Scientist: What surface does the binder cover on this DUF4157 domain-containing protein?

The target sequence: MIFISKYLVPNGYLGITIFPFVFLKYKGLREDTVLINHENIHLKQQLEMLIIPFYLFYGIEFLIRLFQYENSYLAYRNISFEREAFFNESNLNYIKRRKFWSFLKYLRQYDF

The starting minibinder: DDDEDAELLDEYTEEDKEAEKYVKLILSMERAADKGLLSKKQIKEIYDFIKENTDDDEVLYMLNNVYYFFTQ

In silico complex, binder last:
Amino acid sequence: MIFISKYLVPNGYLGITIFPFVFLKYKGLREDTVLINHENIHLKQQLEMLIIPFYLFYGIEFLIRLFQYENSYLAYRNISFEREAFFNESNLNYIKRRKFWSFLKYLRQYDF
Amino acid sequence: DDDEDAELLDEYTEEDKEAEKYVKLILSMERAADKGLLSKKQIKEIYDFIKENTDDDEVLYMLNNVYYFFTQ
């Protein structure tokens, strides 16, 4: 289920995923299949981790990356779940072939 | 093909439509940069264009984040 709200989506983000819902900031983003695929990857991640553990892991990883990079956007882009989503969002068939725990491949994948 | 399967929770103003145009441009730039298709000079040119054509806080916040990420 997709909702459109500029107030529920935080500043600096265009979409958020809170299982089983997707929130987009602007109406026209609904037609962006790459963005939708990105958020759908998050639905799979949240489901396989039984939802609540996903948010705990995400938050802990964000804090670790925030300390590491001292920049919130760099931290965001380097969370394992976000690395998986950004890397695969252009592949609209990715979810069909996605193996369980695929985000684990992105835990140690950073540029430095 | 139909945007009726998404529920609009807020007012969709002309200001929002304007901001959305620039956000879509930033997204396109970000995706091209992620694929290595843009030089830092080209990213700067797009940054300058957007910065000079809107004063929307949401657009500028996103623009600065994406710009910093790819020019570091």
């Amino acid at each position: 289920m997709i909702f459109i709200s500029k107030y529920l989506v935080p500043n600096g983000y265009l979409g958020i995923t809170i299982f089983p819902f997707v929130f987009l900031k602007y109406k026209g983003l609904r037609e962006d299949t790459v963005l939708i695929n990105h958020e759908n990857i998050h639905l799979k991640q949240q489901l396989e981790m039984l939802i609540i553990p996903f948010y705990l892991f995400y938050g802990i990883e964000f804090l670790i990356r925030l300390f590491q990079y001292e920049n919130s956007y760099l931290a965001y882009r380097n969370i394992s779940f976000e690395r998986e989503a950004f890397f695969n969002e252009s592949n609209l068939n990715y979810i069909k072939r996605r193996k369980f725990w695929s985000f684990l491949k992105y835990l140690r994948q950073y540029d430095f | 093909d139909d945007d009726e399967d998404a529920e609009l929770l807020d007012e969709y103003t002309e200001e929002d439509k304007e901001a959305e145009k620039y956000v879509k441009l930033i997204l396109s730039m970000e995706r091209a940069a992620d694929k290595g298709l843009l030089s830092k000079k080209q990213i700067k040119e797009i940054y300058d264009f957007i910065k000079e054509n809107t004063d929307d806080d949401e657009v500028l916040y996103m623009l600065n984040n994406v710009y910093y990420f790819f020019t570091q």

Colleague: An exposed strand, nearby loops and a helical patch. The binder's N-terminal loop pairs with the strand at target Ile4, while its first and third helices cover target Leu14, Tyr26, Tyr73 and Arg77. All structures and outcomes here are computed, not measured.

Scientist: How do you rate the first round's binder mutations: Leu9 to Ile, Ala19 to Leu, Lys24 to Phe and Leu27 to Phe?

Colleague: Very harmful, the predictions say. Ile9 keeps the strand pairing and Phe27 reaches more target residues, but Leu19 slips off target Tyr26 and Phe24 leaves target Gly28. Three bulkier side chains may fit this helix face poorly. We keep the starting design as the parent sequence.

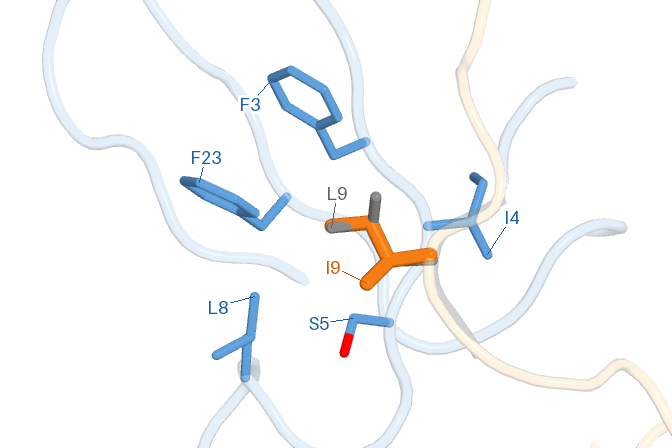
Leu9 to Ile near target Phe3, Ile4 and Ser5, with the old side chain gray, the new one orange and target residues blue. Here and below, any dashes link polar atoms that lie close in one sampled model; some don't hold up in repeat predictions, and the text doesn't count them.

Scientist: What happens if we go with Val23 to Ile and Glu30 to Gln?

Colleague: Predicted binding is roughly unchanged, so the parent stays. Ile23 keeps target Leu14 but loses Tyr26. Gln30 still hydrogen-bonds to target Tyr73 and replaces the salt bridge to Arg77 with a hydrogen bond, suggesting that this charge is dispensable.

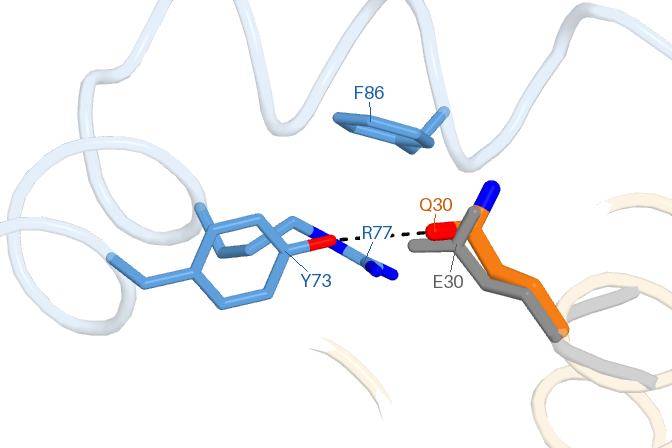
Glu30 to Gln beside target Tyr73, Arg77 and Phe86.

Scientist: Do Asp10 to Glu and Glu58 to Asp push affinity up or down?

Colleague: Neither way, as modelled, and neither is kept. Both remain acids: Glu10 retains hydrogen bonds to target Ser5 and the Lys6 backbone, adding one to the Tyr7 backbone, while Asp58 still pairs with target Lys25.

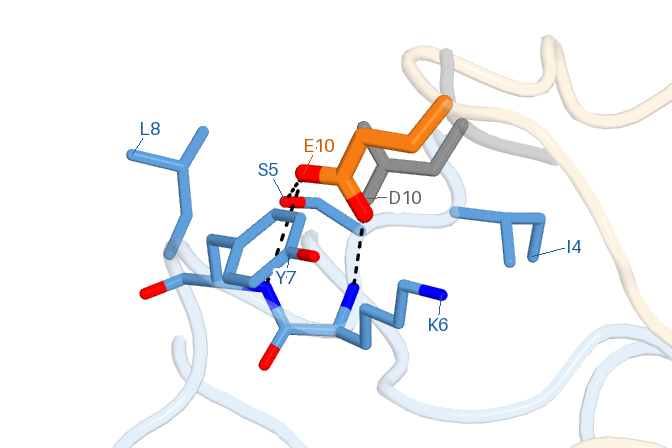
Asp10 to Glu beside target Ser5, Lys6 and Tyr7.

Scientist: What if the binder carries Asp3 to Lys and Tyr12 to Phe?

Colleague: Predicted binding stays level, leaving the parent in place. Lys3 removes a possible repulsion from target Glu31 but finds no partner. Phe12 moves from target Lys27 onto Ile4, Lys6, Lys25 and Tyr26, perhaps offsetting packing lost along the binder's first helix.

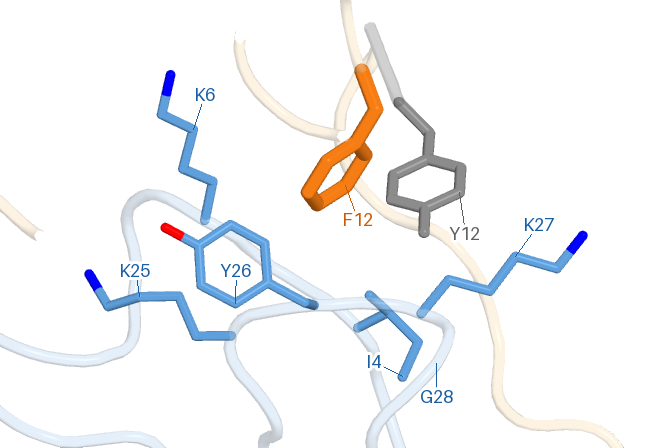
Tyr12 to Phe among target Ile4, Lys6, Tyr26 and Lys27.

Scientist: Do Asp16 to Leu, Tyr61 to Phe, Asn65 to Asp and Phe69 to Asn reduce the binder's hold?

Colleague: Yes, the predicted hold is reduced, so they are dropped. Phe61 packs as before, but Leu16 cannot form the salt bridge to target Lys6. Asp65 only grazes target Tyr73, and the small, polar Asn69 loses Leu74 and Arg77, which the ring covered. Any of these losses could contribute.

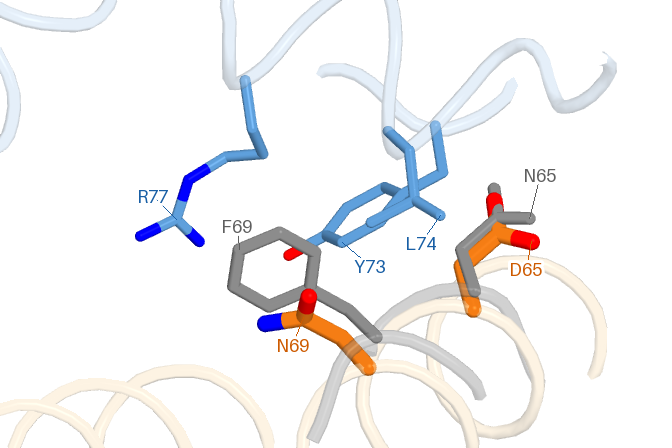
Phe69 to Asn and Asn65 to Asp near target Tyr73, Leu74 and Arg77.

Scientist: Do Glu11 to Gln, Tyr12 to Lys, Ala19 to Asn and Tyr61 to Asn weaken the interaction?

Colleague: Yes, in the prediction, and the parent stands. Gln11 has no lasting contact, Lys12 leaves target Lys27, and Asn19 stays on target Tyr26. Asn61 trades packing on target Asn11 and Gly12 for a hydrogen bond to Asn11. Binder Ala6 also lifts away, suggesting a looser N-terminal loop.

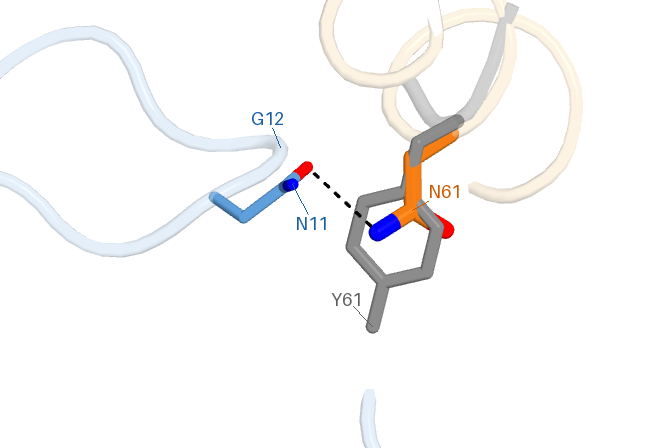
Tyr61 to Asn beside target Asn11 and Gly12.

Scientist: How would you rate Ala19 to Met with Arg31 to Ile?

Colleague: Harmful to predicted binding, so both are discarded. Ile31 still touches target Val34, but lacks the charge that let arginine bridge Asp32 and Glu89. Met19 hardly meets target Tyr26, so the cost may be shared.

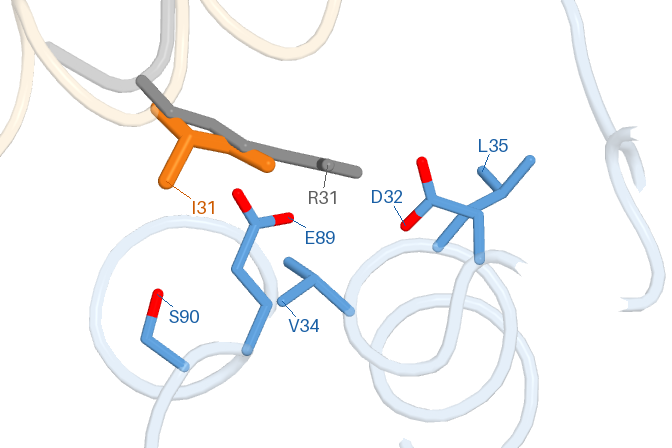
Arg31 to Ile near target Asp32, Val34 and Glu89.

Scientist: What happens with Leu8 to Phe and Leu27 to Val?

Colleague: Predicted binding gets weaker, and we keep the parent. Phe8 retains target Ile4 and adds Lys27, while Val27 still meets target Leu14. The contacts don't explain the drop, though valine is shorter and less suited to helices than leucine.

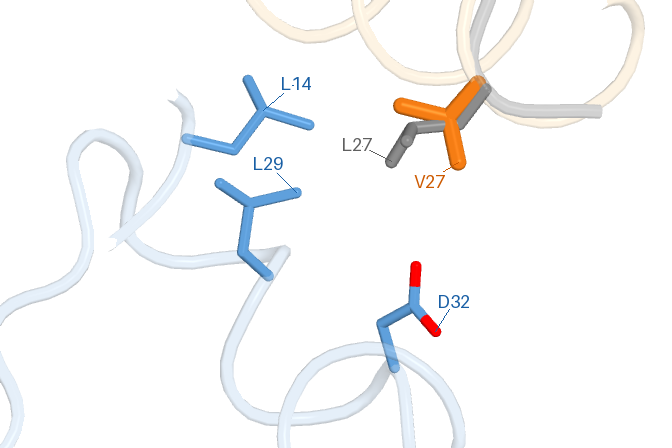
Leu27 to Val near target Leu14, Leu29 and Asp32.

Scientist: Which way does affinity go with Asp3 to Asn, Tyr12 to Leu, Ala19 to Lys and Glu20 to Tyr?

Colleague: Down, by prediction, so none carries forward. Asn3 and Leu12 have no stable partners, and Lys19 only brushes target Tyr26. Tyr20 reaches target Leu29 but gives up the hydrogen bond to the Gly28 backbone. Binder Ala6 detaches again.

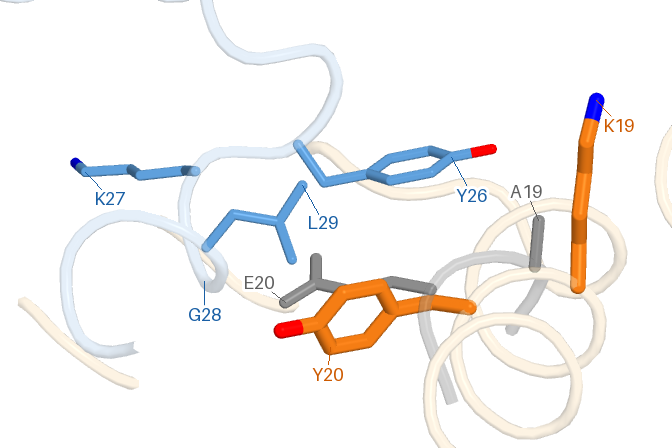
Glu20 to Tyr and Ala19 to Lys near target Tyr26, Gly28 and Leu29.

Scientist: What if the binder carries Glu7 to Pro, Asp10 to Glu, Val23 to Ala and Phe69 to Tyr?

Colleague: Predicted binding improves, and this becomes the parent sequence. Pro7 loses a backbone hydrogen bond to target Ile2 but keeps the one to Ile4, and may stiffen the loop. Ala23 keeps target Tyr26 while releasing Leu14; Glu10 and Tyr69 preserve the old contacts. Binder Tyr12 gains target Tyr26 and a hydrogen bond to the Lys27 backbone. No single mutation can take the credit.

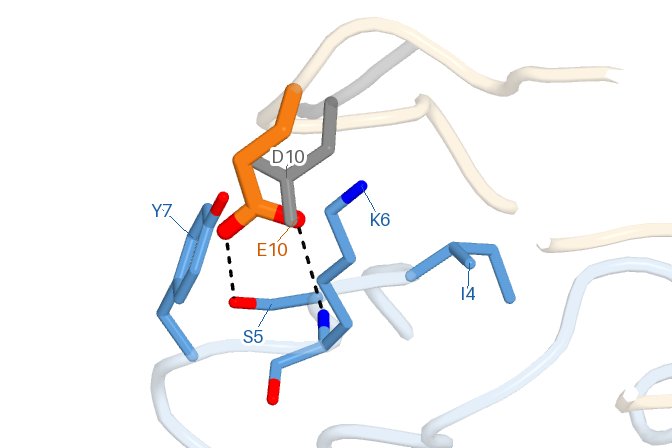
Asp10 to Glu alongside target Ile4, Ser5, Lys6 and Tyr7.

Scientist: Do Glu58 to Val and Tyr61 to Lys loosen the hold?

Colleague: No, the modelled hold is unaffected, and the parent remains. Both still touch target Asn11, although Val58 loses the salt bridge to target Lys25 and Lys61 leaves Gly12. Those contacts appear expendable.

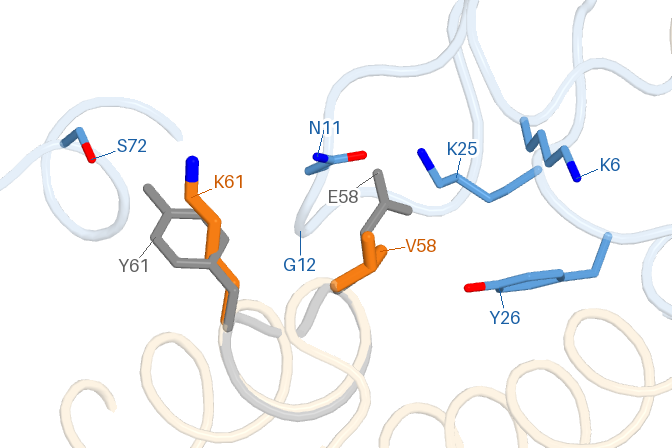
Glu58 to Val and Tyr61 to Lys near target Asn11, Gly12 and Lys25.

Scientist: Do Asp2 to Glu, Arg31 to Lys, Glu58 to Tyr and Tyr69 to Arg weaken the interaction?

Colleague: Yes, it is predicted to weaken, so they are set aside. Tyr58 spreads onto target Leu14 and Tyr26, but Glu2 loses a salt bridge to target Lys27, and Lys31 scarcely reaches target Asp32 or Glu89. Arg69 puts positive charge beside target Arg77, probably causing repulsion.

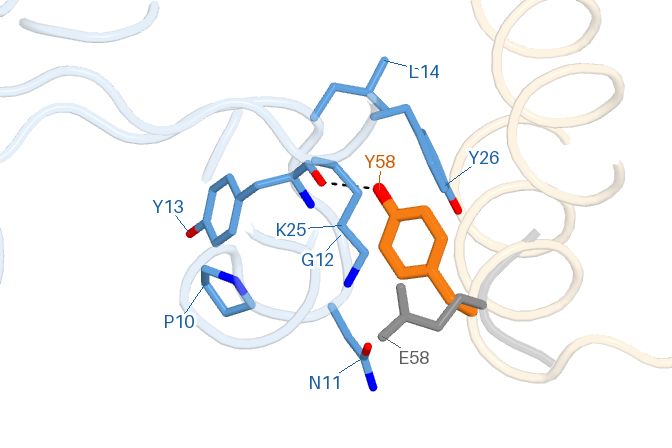
Glu58 to Tyr among target Asn11, Leu14, Lys25 and Tyr26.

Scientist: How do you rate Glu10 to Lys with Asp34 to Asn?

Colleague: Very harmful to predicted binding; both are dropped. Lys10 loses the contacts with target Ser5, Lys6 and Tyr7, and binder Ala6 comes away too. A carboxylate can accept hydrogen bonds there, which lysine's amine cannot. Asn34 also exchanges a salt bridge to target Arg77 for a hydrogen bond.

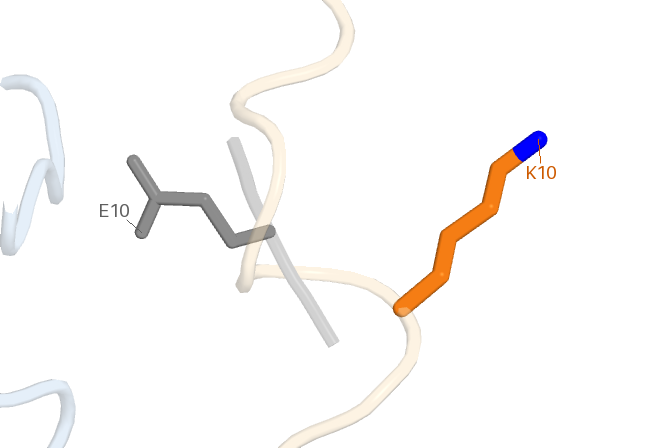
Glu10 to Lys, with the old binder laid onto the new pose and no target residue near enough to draw.

Scientist: What happens if we go with Asp5 to Asn and Tyr61 to Leu?

Colleague: Predicted binding improves, giving a new parent sequence. Asn5 only skims target Ile2, as aspartate did, and Leu61 covers target Asn11 and Gly12 like the tyrosine. These unchanged contacts leave the gain unexplained.

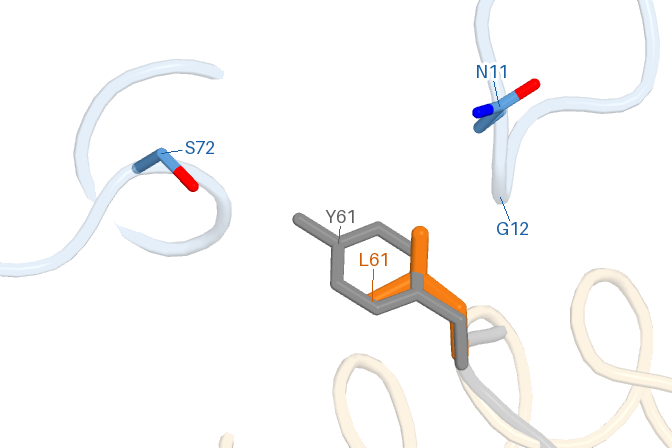
Tyr61 to Leu near target Asn11, Gly12 and Ser72.

Scientist: Do Tyr12 to Gln and Glu20 to Thr push affinity up or down?

Colleague: Down, as computed, so the parent stays. Gln12 retains the hydrogen bond to the target Lys27 backbone but loses the ring's packing on Tyr26. The shorter Thr20 touches target Gly28 without hydrogen-bonding to it.

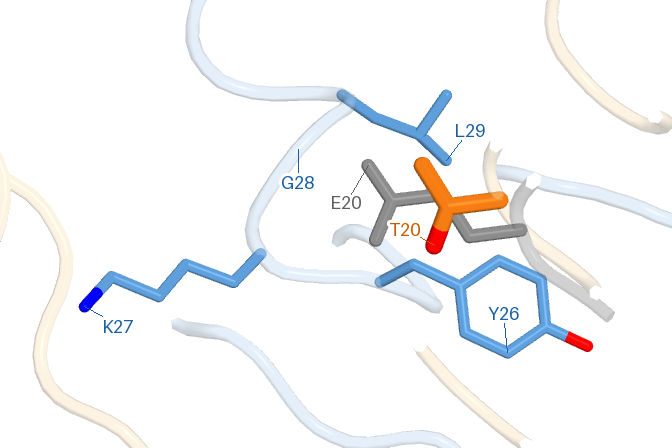
Glu20 to Thr near target Tyr26, Lys27 and Gly28.

Scientist: What if the binder carries Asp1 to Ala, Glu10 to Arg, Arg31 to Lys and Lys35 to Glu?

Colleague: Predicted binding deteriorates sharply, and none is kept. Arg10 loses its target contacts as lysine did, and binder Ala6 again detaches, pointing to positive charge here as a liability. Lys31 bridges target Asp32 but not Glu89. Ala1 loses a faint contact with target Arg30, while Glu35 gains a hydrogen bond to target Ser90.

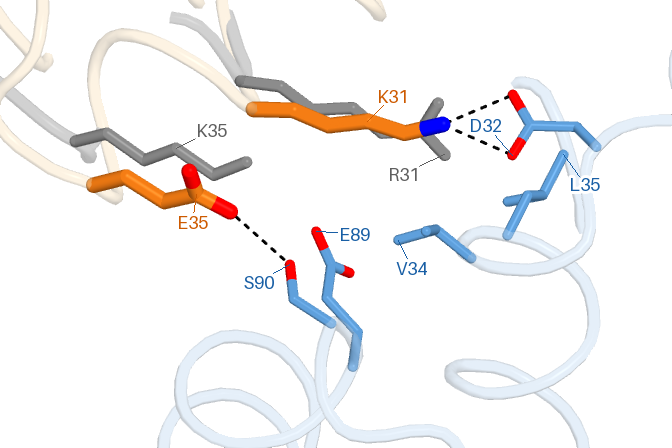
Arg31 to Lys and Lys35 to Glu near target Asp32, Glu89 and Ser90.

Scientist: Do Glu20 to Gln and Ala23 to Gln reduce the hold?

Colleague: Yes, the modelled hold is reduced, so we keep the parent. Gln20 swaps the hydrogen bond to target Gly28 for one with Tyr26. Gln23 reaches target Leu14, but sets a polar amide against a hydrophobic side chain, which may be costly.

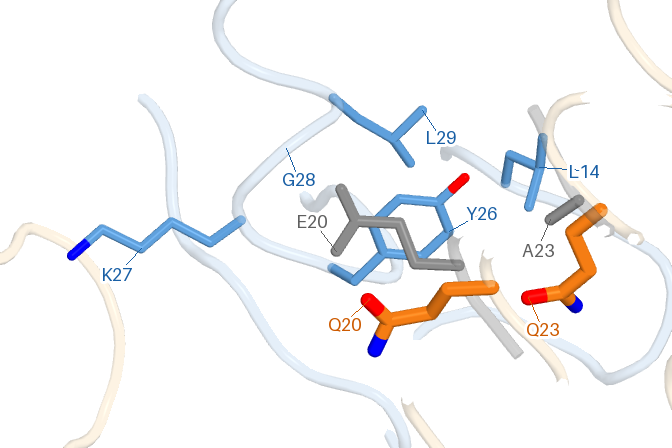
Glu20 to Gln and Ala23 to Gln near target Leu14, Tyr26 and Gly28.

Scientist: Do Glu58 to Asp and Asn65 to Gln weaken the interaction?

Colleague: No, the prediction is essentially unaffected, and the parent stands. Asp58 preserves the salt bridge to target Lys25. Gln65 stays on target Tyr73 and adds a hydrogen bond to the Gly12 backbone, while binder Arg31 loses target Glu89.

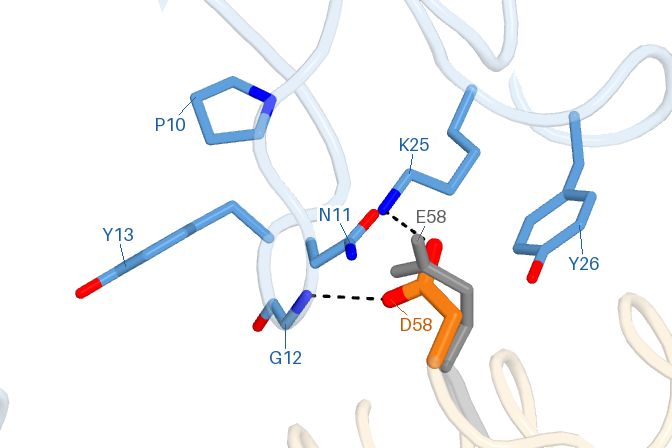
Glu58 to Asp near target Asn11, Gly12 and Lys25.

Scientist: Which design is best overall?

Colleague: The one with Asp5 to Asn, Glu7 to Pro, Asp10 to Glu, Val23 to Ala, Tyr61 to Leu and Phe69 to Tyr. It is predicted to bind far better than the start, with a confidently modelled interface.

Its sequence: DDDENAPLLEEYTEEDKEAEKYAKLILSMERAADKGLLSKKQIKEIYDFIKENTDDDEVLLMLNNVYYYFTQ

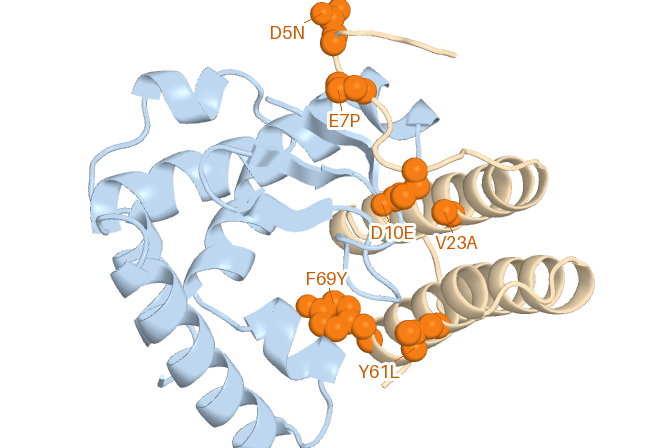
The final complex, target pale blue and binder pale orange, with side chains that differ from the start as orange spheres.

Scientist: So what does this target want from a binder?

Colleague: The predictions favor backbone pairing with target Ile4 through binder positions 7 and 9, followed by an acid at 10 facing target Ser5 and an aromatic ring at 12 near target Tyr26. Along the binder's first helix, they favor small side chains at 19 and 23, Glu20 for the target Gly28 backbone, Leu27 against target Leu14, and Arg31 spanning target Asp32 and Glu89. On its third helix, they favor leucine at 61 and an aromatic ring at 69 over target Tyr73, Leu74 and Arg77, while position 58 seems tolerant.

Since the mutations come in groups, these preferences are inferences. The predictions argue against bulk at binder position 19, replacing its Glu20 or Arg31, positive charge at 69 and, most strongly, lysine or arginine at 10.